Engineer: The target is bacterial small ribosomal subunit protein uS17: MATKAEVTGVVVSSKMEKSVVVAVQRQVRHPLYGKIQRRTSRFVAHNTVDDIKVGDRVSLAETRPLSRRKRWVVTRVIERAK

The starting antibody Fv, numbered sequentially along each chain, is: VH: QVQLQESGPGLVKPSETLSLTCTVSGGSIIGRYISAGWIRQPPGKGLEWIGSIFDVDNADYNPSLKSRVTISVDTSKNQFSLKMNSMTAADTAVYYCARENQYIDANGIVLPTTIFAYWGQGTLVTVSS VL: QSALTQPPSVSGAPGQRVAISCTGSSANIGGGEDVHWYQQLPRTAPKLLIYGNDQRASGVPDRFSGSQSGTSASLVITGLQPEDEADYFCQSVDLDLDADVFGTGTKVTVL

Co-folded model of the target and the binder:
């Protein structure tokens, strides 16, 4: 049984048609030292939300592959950029 | 253990089409977190990504090569292929096939980065006039 | 024209530290795209060495480490050994080119 992954992040690019690039900060634990490490990854997501802008905080969910890197969809805008 | 093997001609005449096949054993070519592709390396030079297939009949290509490249998959033989039209001397290179993976973090989240985790041994293709 | 630039060569004596830079732009590394590193021993295929900027692939010794800052990434080899003599390539995604891009490559020579 697959659990749907949901992530949140900040839109950093909307240059591509119907796509946004979202910066997602993740925390991972180093397997040997136990220390928490922060990582920022760029997610390419399909976008159907009107007026999405760089700086908006959004929620993403996994979807079937739309391209090699585009495997996510914007589900909602959590907070608009100021 | 995933293994990849390139096959095809080592010599191609100018203006003709290169056709290479990659046979994969021990794993899939395409899948939820998996894709496969072709990378080339001219003798003594760097690596150039050609393209990657991520679904049946769906591939992403290097835009500089897209007009003359087609990648396809035959899942019944667990093979994928490269066709590159209009070959020139500048296309002489070692051609590698590779299996790509997205990686999953400690929380089970699939990250968008693709890595070329498994490579074939490479096959030299010479374009000779 | 490569989107990621590396020095053509670096060298060090056994036991020394060498660092290999990979310089990009805001379209790739500077925009937050991950950097991966590959080792290519003579006459062999590349092998994944570092992924996700700083994660070692399975079986890679801890003397290899990676980092990223700004528009650049770095691969560091400490305790340099003769078997580390190879070509090293960085790799990322360039959003302006819409392509995977590899660095220009660095030959590491062990003196």

Analyst: Every structure and outcome here is a computed prediction, not a measurement.

Engineer: The first mutant combines heavy-chain L111T with light-chain Q55N and V93R. Heavy-chain Leu111 rests on target Arg26 and Phe43, while light-chain Gln55 grazes target Arg39 and light-chain Val93 meets target Arg69. What happens?

Analyst: The combination is predicted to impair binding, so the start remains the baseline. No reliable bound arrangement emerges. Placing arginine beside target Arg69 could cause repulsion, and threonine offers less hydrophobic surface than leucine, but the effects cannot be separated.

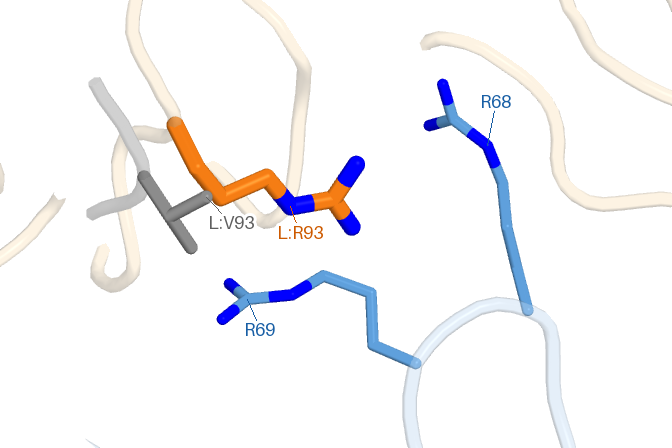
Light-chain V93R is shown with the old side chain gray, the new one orange, and target Arg68 and Arg69 blue. In every panel, a dashed line is a polar contact in that particular model; the text counts only contacts that most of the models share.

Engineer: What about heavy-chain I109L in CDR-H3, where isoleucine lies against target Val7?

Analyst: It is predicted to improve binding and becomes the baseline. Leucine meets target Arg26 and Phe43 instead, and heavy-chain Ser52 gains contact with target Arg68. Its different branching may suit this surface in the current loop.

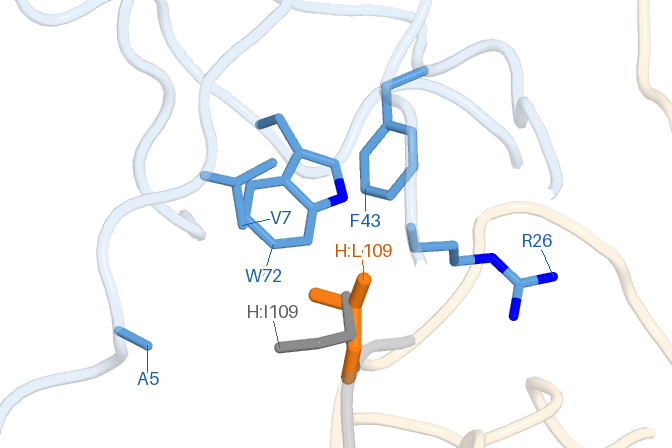
Heavy-chain I109L appears with target Val7, Arg26, Phe43 and Trp72.

Engineer: Heavy-chain Gln102, in the same loop, touches and hydrogen-bonds to target Arg71. How does Q102Y fare?

Analyst: Binding is predicted to improve, and the mutation is kept. Tyrosine lies against target Arg68 and Arg71 and hydrogen-bonds to the Arg68 backbone, while heavy-chain Tyr33 also reaches target Arg71. The ring probably gives the arginines a broad surface while retaining a polar tip.

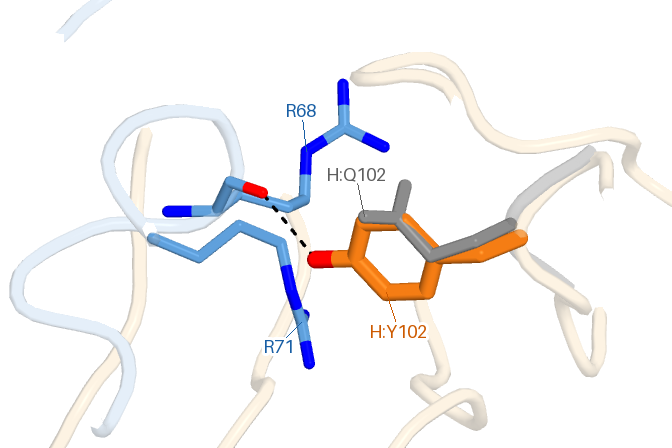
Heavy-chain Q102Y is drawn with target Arg68 and Arg71.

Engineer: Further along CDR-H3, heavy-chain Thr114 hydrogen-bonds to target Arg68. What does T114V do?

Analyst: This mutant is predicted to improve binding and replaces the baseline. Valine sits against target Arg68 without the hydrogen bond, and light-chain Leu95 picks up target Arg69. Nonpolar contact may be enough here because Arg68 has acidic partners elsewhere on the antibody.

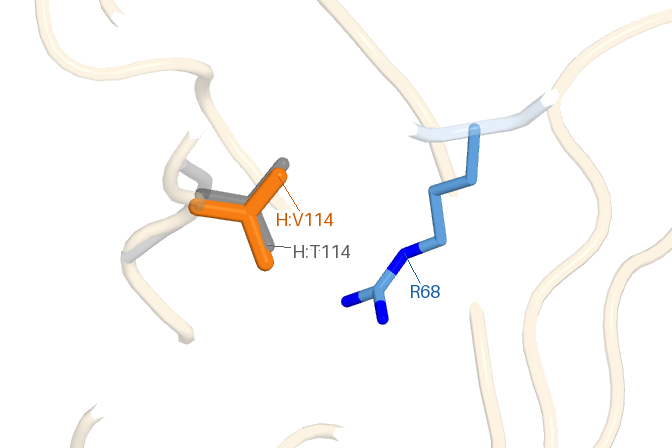
Heavy-chain T114V is shown beside target Arg68.

Engineer: Heavy-chain Leu109 now contacts target Phe43 and Trp72. What if L109I restores the original residue?

Analyst: Predicted binding is about the same, so leucine stays. Isoleucine reaches target Val7, Phe43 and Trp72, and heavy-chain Val110 gains a backbone hydrogen bond to that tryptophan. However, heavy-chain Asp55 loses its salt bridge to target Arg64, and light-chain Leu95 leaves target Arg69. Leucine's earlier advantage seems to depend on its surroundings.

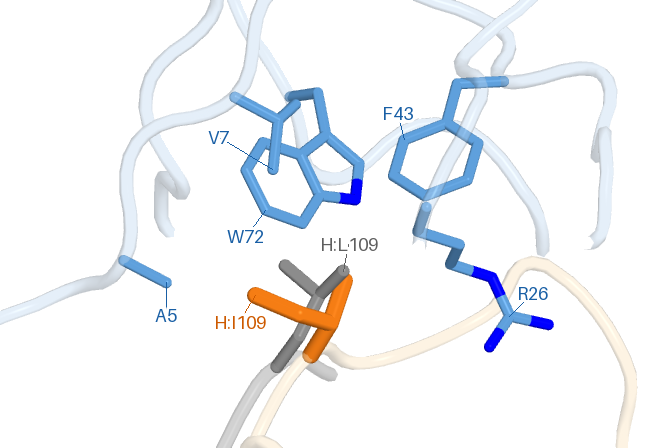
Heavy-chain L109I appears with target Val7, Arg26, Phe43 and Trp72.

Engineer: In CDR-L2, light-chain Asp54 leans on target Pro31. Does D54Y matter?

Analyst: It is predicted to leave binding essentially unchanged and is not kept. Tyrosine touches the same proline, so the larger ring apparently adds little.

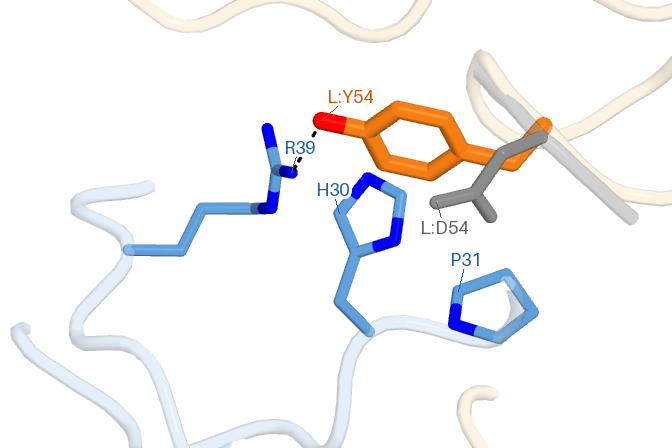
Light-chain D54Y is drawn with target His30, Pro31 and Arg39.

Engineer: And light-chain D34Y in CDR-L1? That aspartate forms salt bridges with target Arg26 and Arg39.

Analyst: The mutation is predicted to improve binding and joins the baseline. Tyrosine hydrogen-bonds to target Arg26 and lies along Arg39. Heavy-chain Asp105 gains target Val28, though contacts elsewhere with target Trp72, Arg26 and Arg69 drop away. A ring with a hydroxyl may fit these arginines better than a short acid.

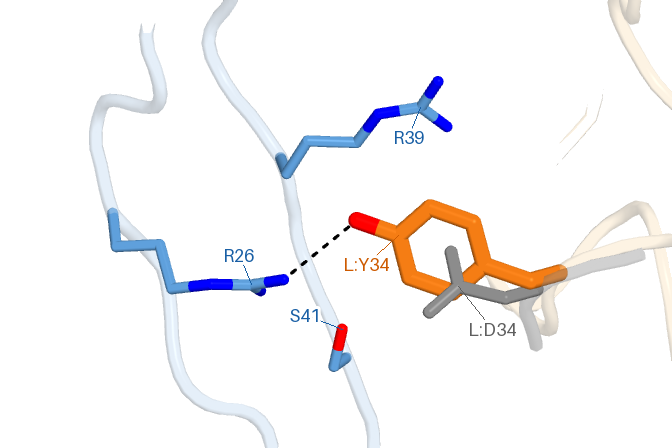
Light-chain D34Y is shown with target Arg26, Arg39 and Ser41.

Engineer: Heavy-chain Asp60 in CDR-H2 touches target Arg68 and hydrogen-bonds to its backbone. What follows from D60G?

Analyst: Improved binding is predicted, so glycine carries forward. It only grazes target Arg68, but CDR-H3 contacts shift: heavy-chain Val110 meets target Glu62 and Trp72, with a backbone hydrogen bond to the latter, while the loop gives up contacts with target Val28, Arg26 and Phe43. The local contacts do not explain the gain.

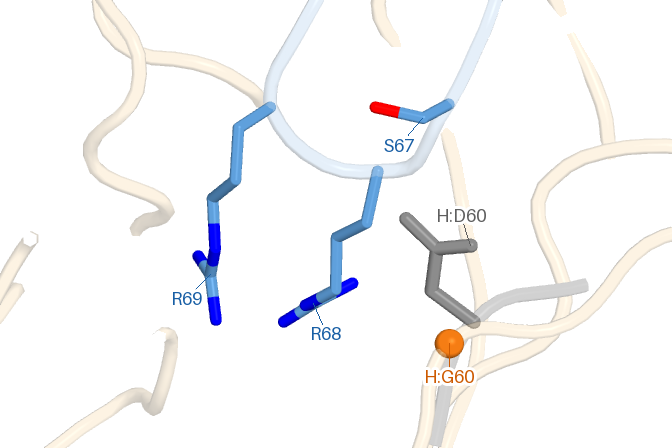
Heavy-chain D60G appears with target Ser67, Arg68 and Arg69.

Engineer: Light-chain Asn53 in CDR-L2 just brushes target Arg39. How about N53K?

Analyst: That is predicted to impair binding, and asparagine stays. Lysine makes similarly faint contact. Light-chain Gln68 loses its hydrogen bond to target Arg39, although light-chain Ala27 and Glu33 gain polar contacts with target Arg42. Positive charge near an arginine is a plausible cost.

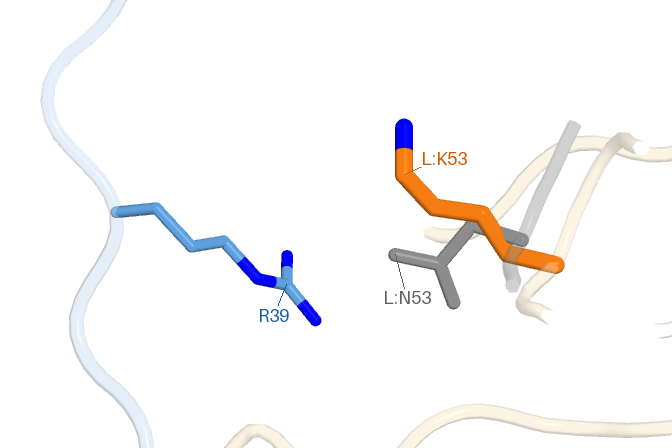
Light-chain N53K is drawn beside target Arg39.

Engineer: Heavy-chain Arg32 in CDR-H1 has a salt bridge to target Glu62 and a backbone hydrogen bond to target Arg71. What is expected of R32S?

Analyst: Little change in predicted binding, so the baseline holds. Serine has no persistent target contact, which suggests that the arginine's interactions bring little net benefit.

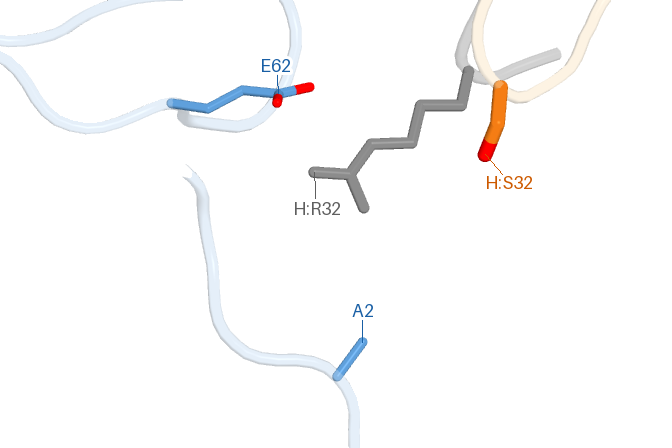
Heavy-chain R32S is shown with target Ala2 and Glu62.

Engineer: Heavy-chain Glu100 in CDR-H3 forms a salt bridge with target Arg68. What happens with E100R?

Analyst: It is predicted to impair binding severely and is dropped. No dependable complex is modelled. Reversing the charge probably turns attraction into repulsion at an arginine that the antibody closely surrounds.

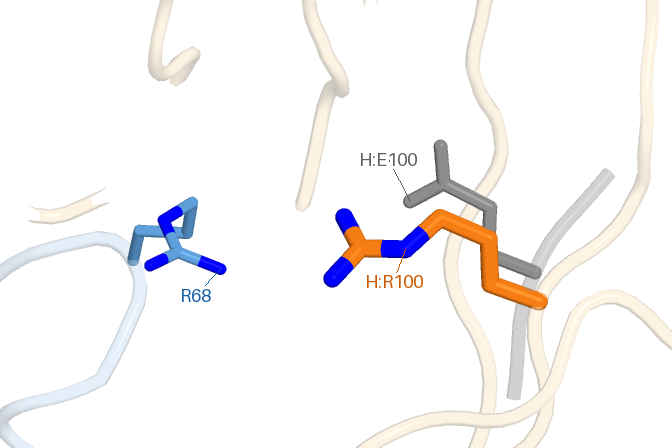
Heavy-chain E100R appears with target Arg68.

Engineer: In that loop, heavy-chain Asp105 makes a salt bridge with target Arg26. And D105T?

Analyst: Binding is predicted to stay roughly level, and aspartate remains. Threonine rests against target Arg26, while heavy-chain Asn107 loses its hydrogen bond to the backbone of target Gln27. The charge here appears dispensable.

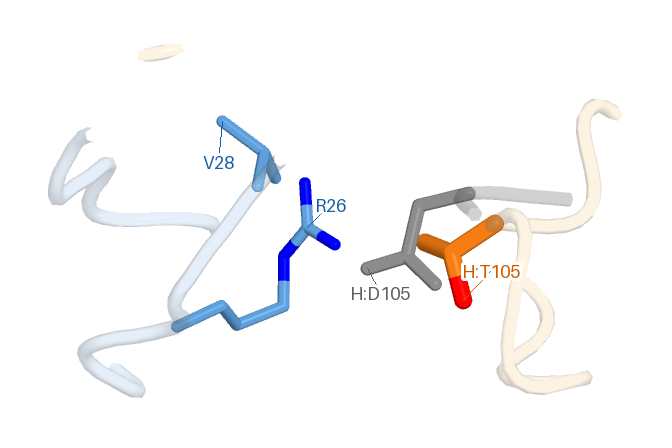
Heavy-chain D105T is drawn with target Arg26 and Val28.

Engineer: Consider heavy-chain G108N and T113S with light-chain G31W. Heavy-chain Gly108 skims target Glu62, and heavy-chain Thr113 has no lasting target contact. Light-chain Gly31, in CDR-L1, lightly touches target Thr40, Ser41 and Arg42.

Analyst: Together they are predicted to improve binding, and all enter the baseline. Tryptophan spreads over target strand residues Val12, Ala23, Thr40, Ser41 and Arg42, while neither new heavy-chain residue holds a target contact. Light-chain Ala27 and Glu33 engage target Arg42 and light-chain Leu95 regains target Arg69, as some other contacts disappear. The large ring covering the strands is a plausible explanation, but no mutant isolates it.

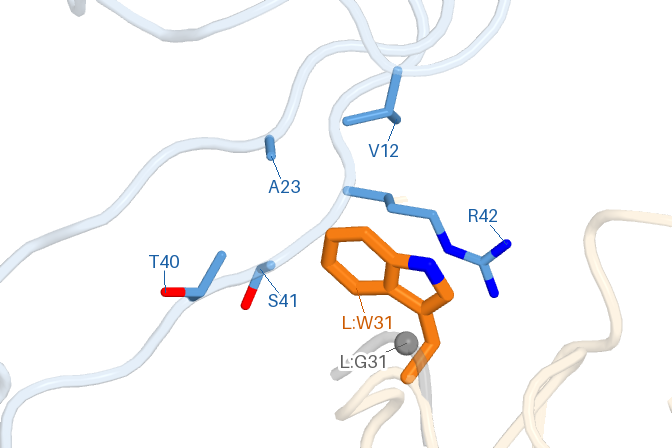
Light-chain G31W is shown with target Val12, Ala23, Thr40, Ser41 and Arg42.

Engineer: Heavy-chain Leu111 in CDR-H3 now rests on target Phe43. How does L111F compare?

Analyst: Phenylalanine is predicted to impair binding, so leucine is retained. The ring reaches target Arg26, Ser41 and Phe43, and heavy-chain Ser35 gains a hydrogen bond to target Arg68. Yet heavy-chain Asn107 and Pro112 lose contacts with target Gln27 and Arg42 respectively, and light-chain Trp31 leaves target Ser41. The added bulk may displace its neighbours.

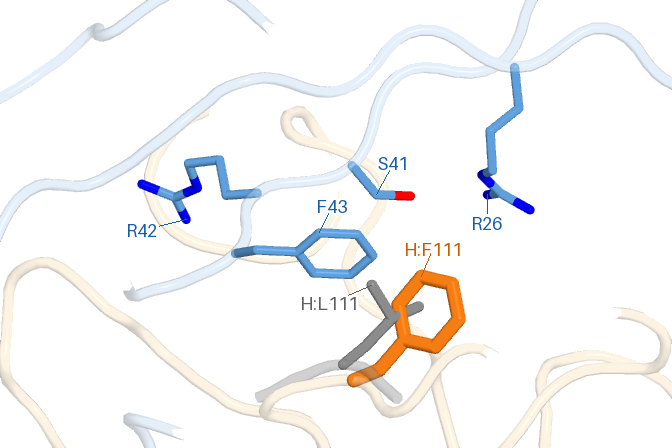
Heavy-chain L111F appears with target Arg26, Ser41, Arg42 and Phe43.

Engineer: What about heavy-chain A106F, L109P and L111G together? In CDR-H3, Ala106 grazes target Val28 and Arg29, Leu109 contacts target Val7, Phe43 and Trp72, and Leu111 shares that phenylalanine.

Analyst: They are predicted to impair binding greatly, and none is kept. The antibody cannot be placed with confidence. Losing both leucines probably strips away hydrophobic contact, and proline and glycine may reshape the loop, but no single mutation can be blamed.

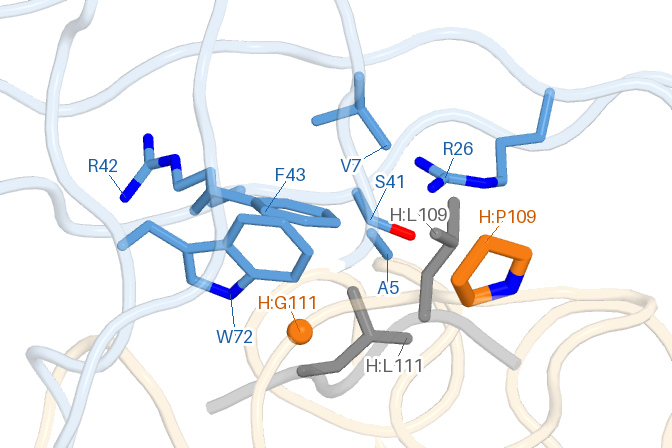
Heavy-chain L109P and L111G are drawn with target Val7, Arg26, Phe43 and Trp72.

Engineer: Which design comes out best overall?

Analyst: The one carrying heavy-chain D60G, Q102Y, G108N, I109L, T113S and T114V with light-chain G31W and D34Y. It is predicted to bind far better than the start, with a confidently modelled interface.

Its sequence is: VH: QVQLQESGPGLVKPSETLSLTCTVSGGSIIGRYISAGWIRQPPGKGLEWIGSIFDVDNAGYNPSLKSRVTISVDTSKNQFSLKMNSMTAADTAVYYCARENYYIDANNLVLPSVIFAYWGQGTLVTVSS VL: QSALTQPPSVSGAPGQRVAISCTGSSANIGWGEYVHWYQQLPRTAPKLLIYGNDQRASGVPDRFSGSQSGTSASLVITGLQPEDEADYFCQSVDLDLDADVFGTGTKVTVL

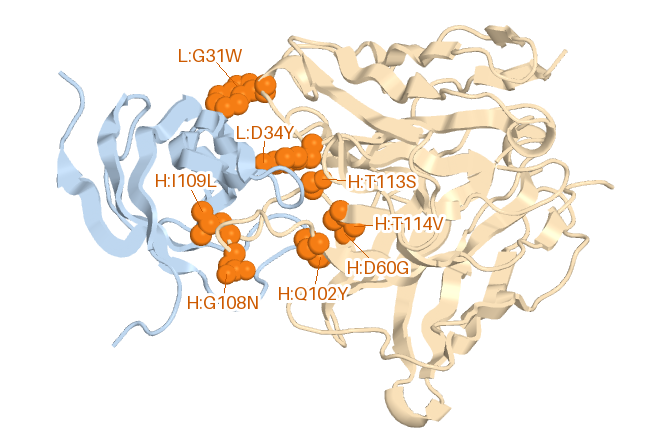
The whole final complex shows the target in pale blue and the antibody in pale orange, with side chains that differ from the start as orange spheres.

Engineer: What does this target want from a binder?

Analyst: The predictions favor surrounding its arginines with acids, rings and nonpolar side chains. Target Arg68 pairs with heavy-chain Glu100 and light-chain Asp100, amid heavy-chain Trp49, Phe54, Tyr102 and Val114. Light-chain acids also meet target Arg42 and Arg69, while light-chain Tyr34 suits target Arg26 and Arg39. Not every polar contact needs preserving: glycine is preferred at heavy-chain position 60, and the salt bridges from heavy-chain positions 32 and 105 appear optional.

On the strands, they favor medium-sized aliphatic residues at heavy-chain positions 109 and 111, against the patch of target Val7, Phe43 and Trp72, and possibly tryptophan at light-chain position 31. They argue against phenylalanine at heavy-chain position 111, combinations that strip the loop's leucines, and positive charge near target arginines, as at light-chain position 53 and especially heavy-chain position 100.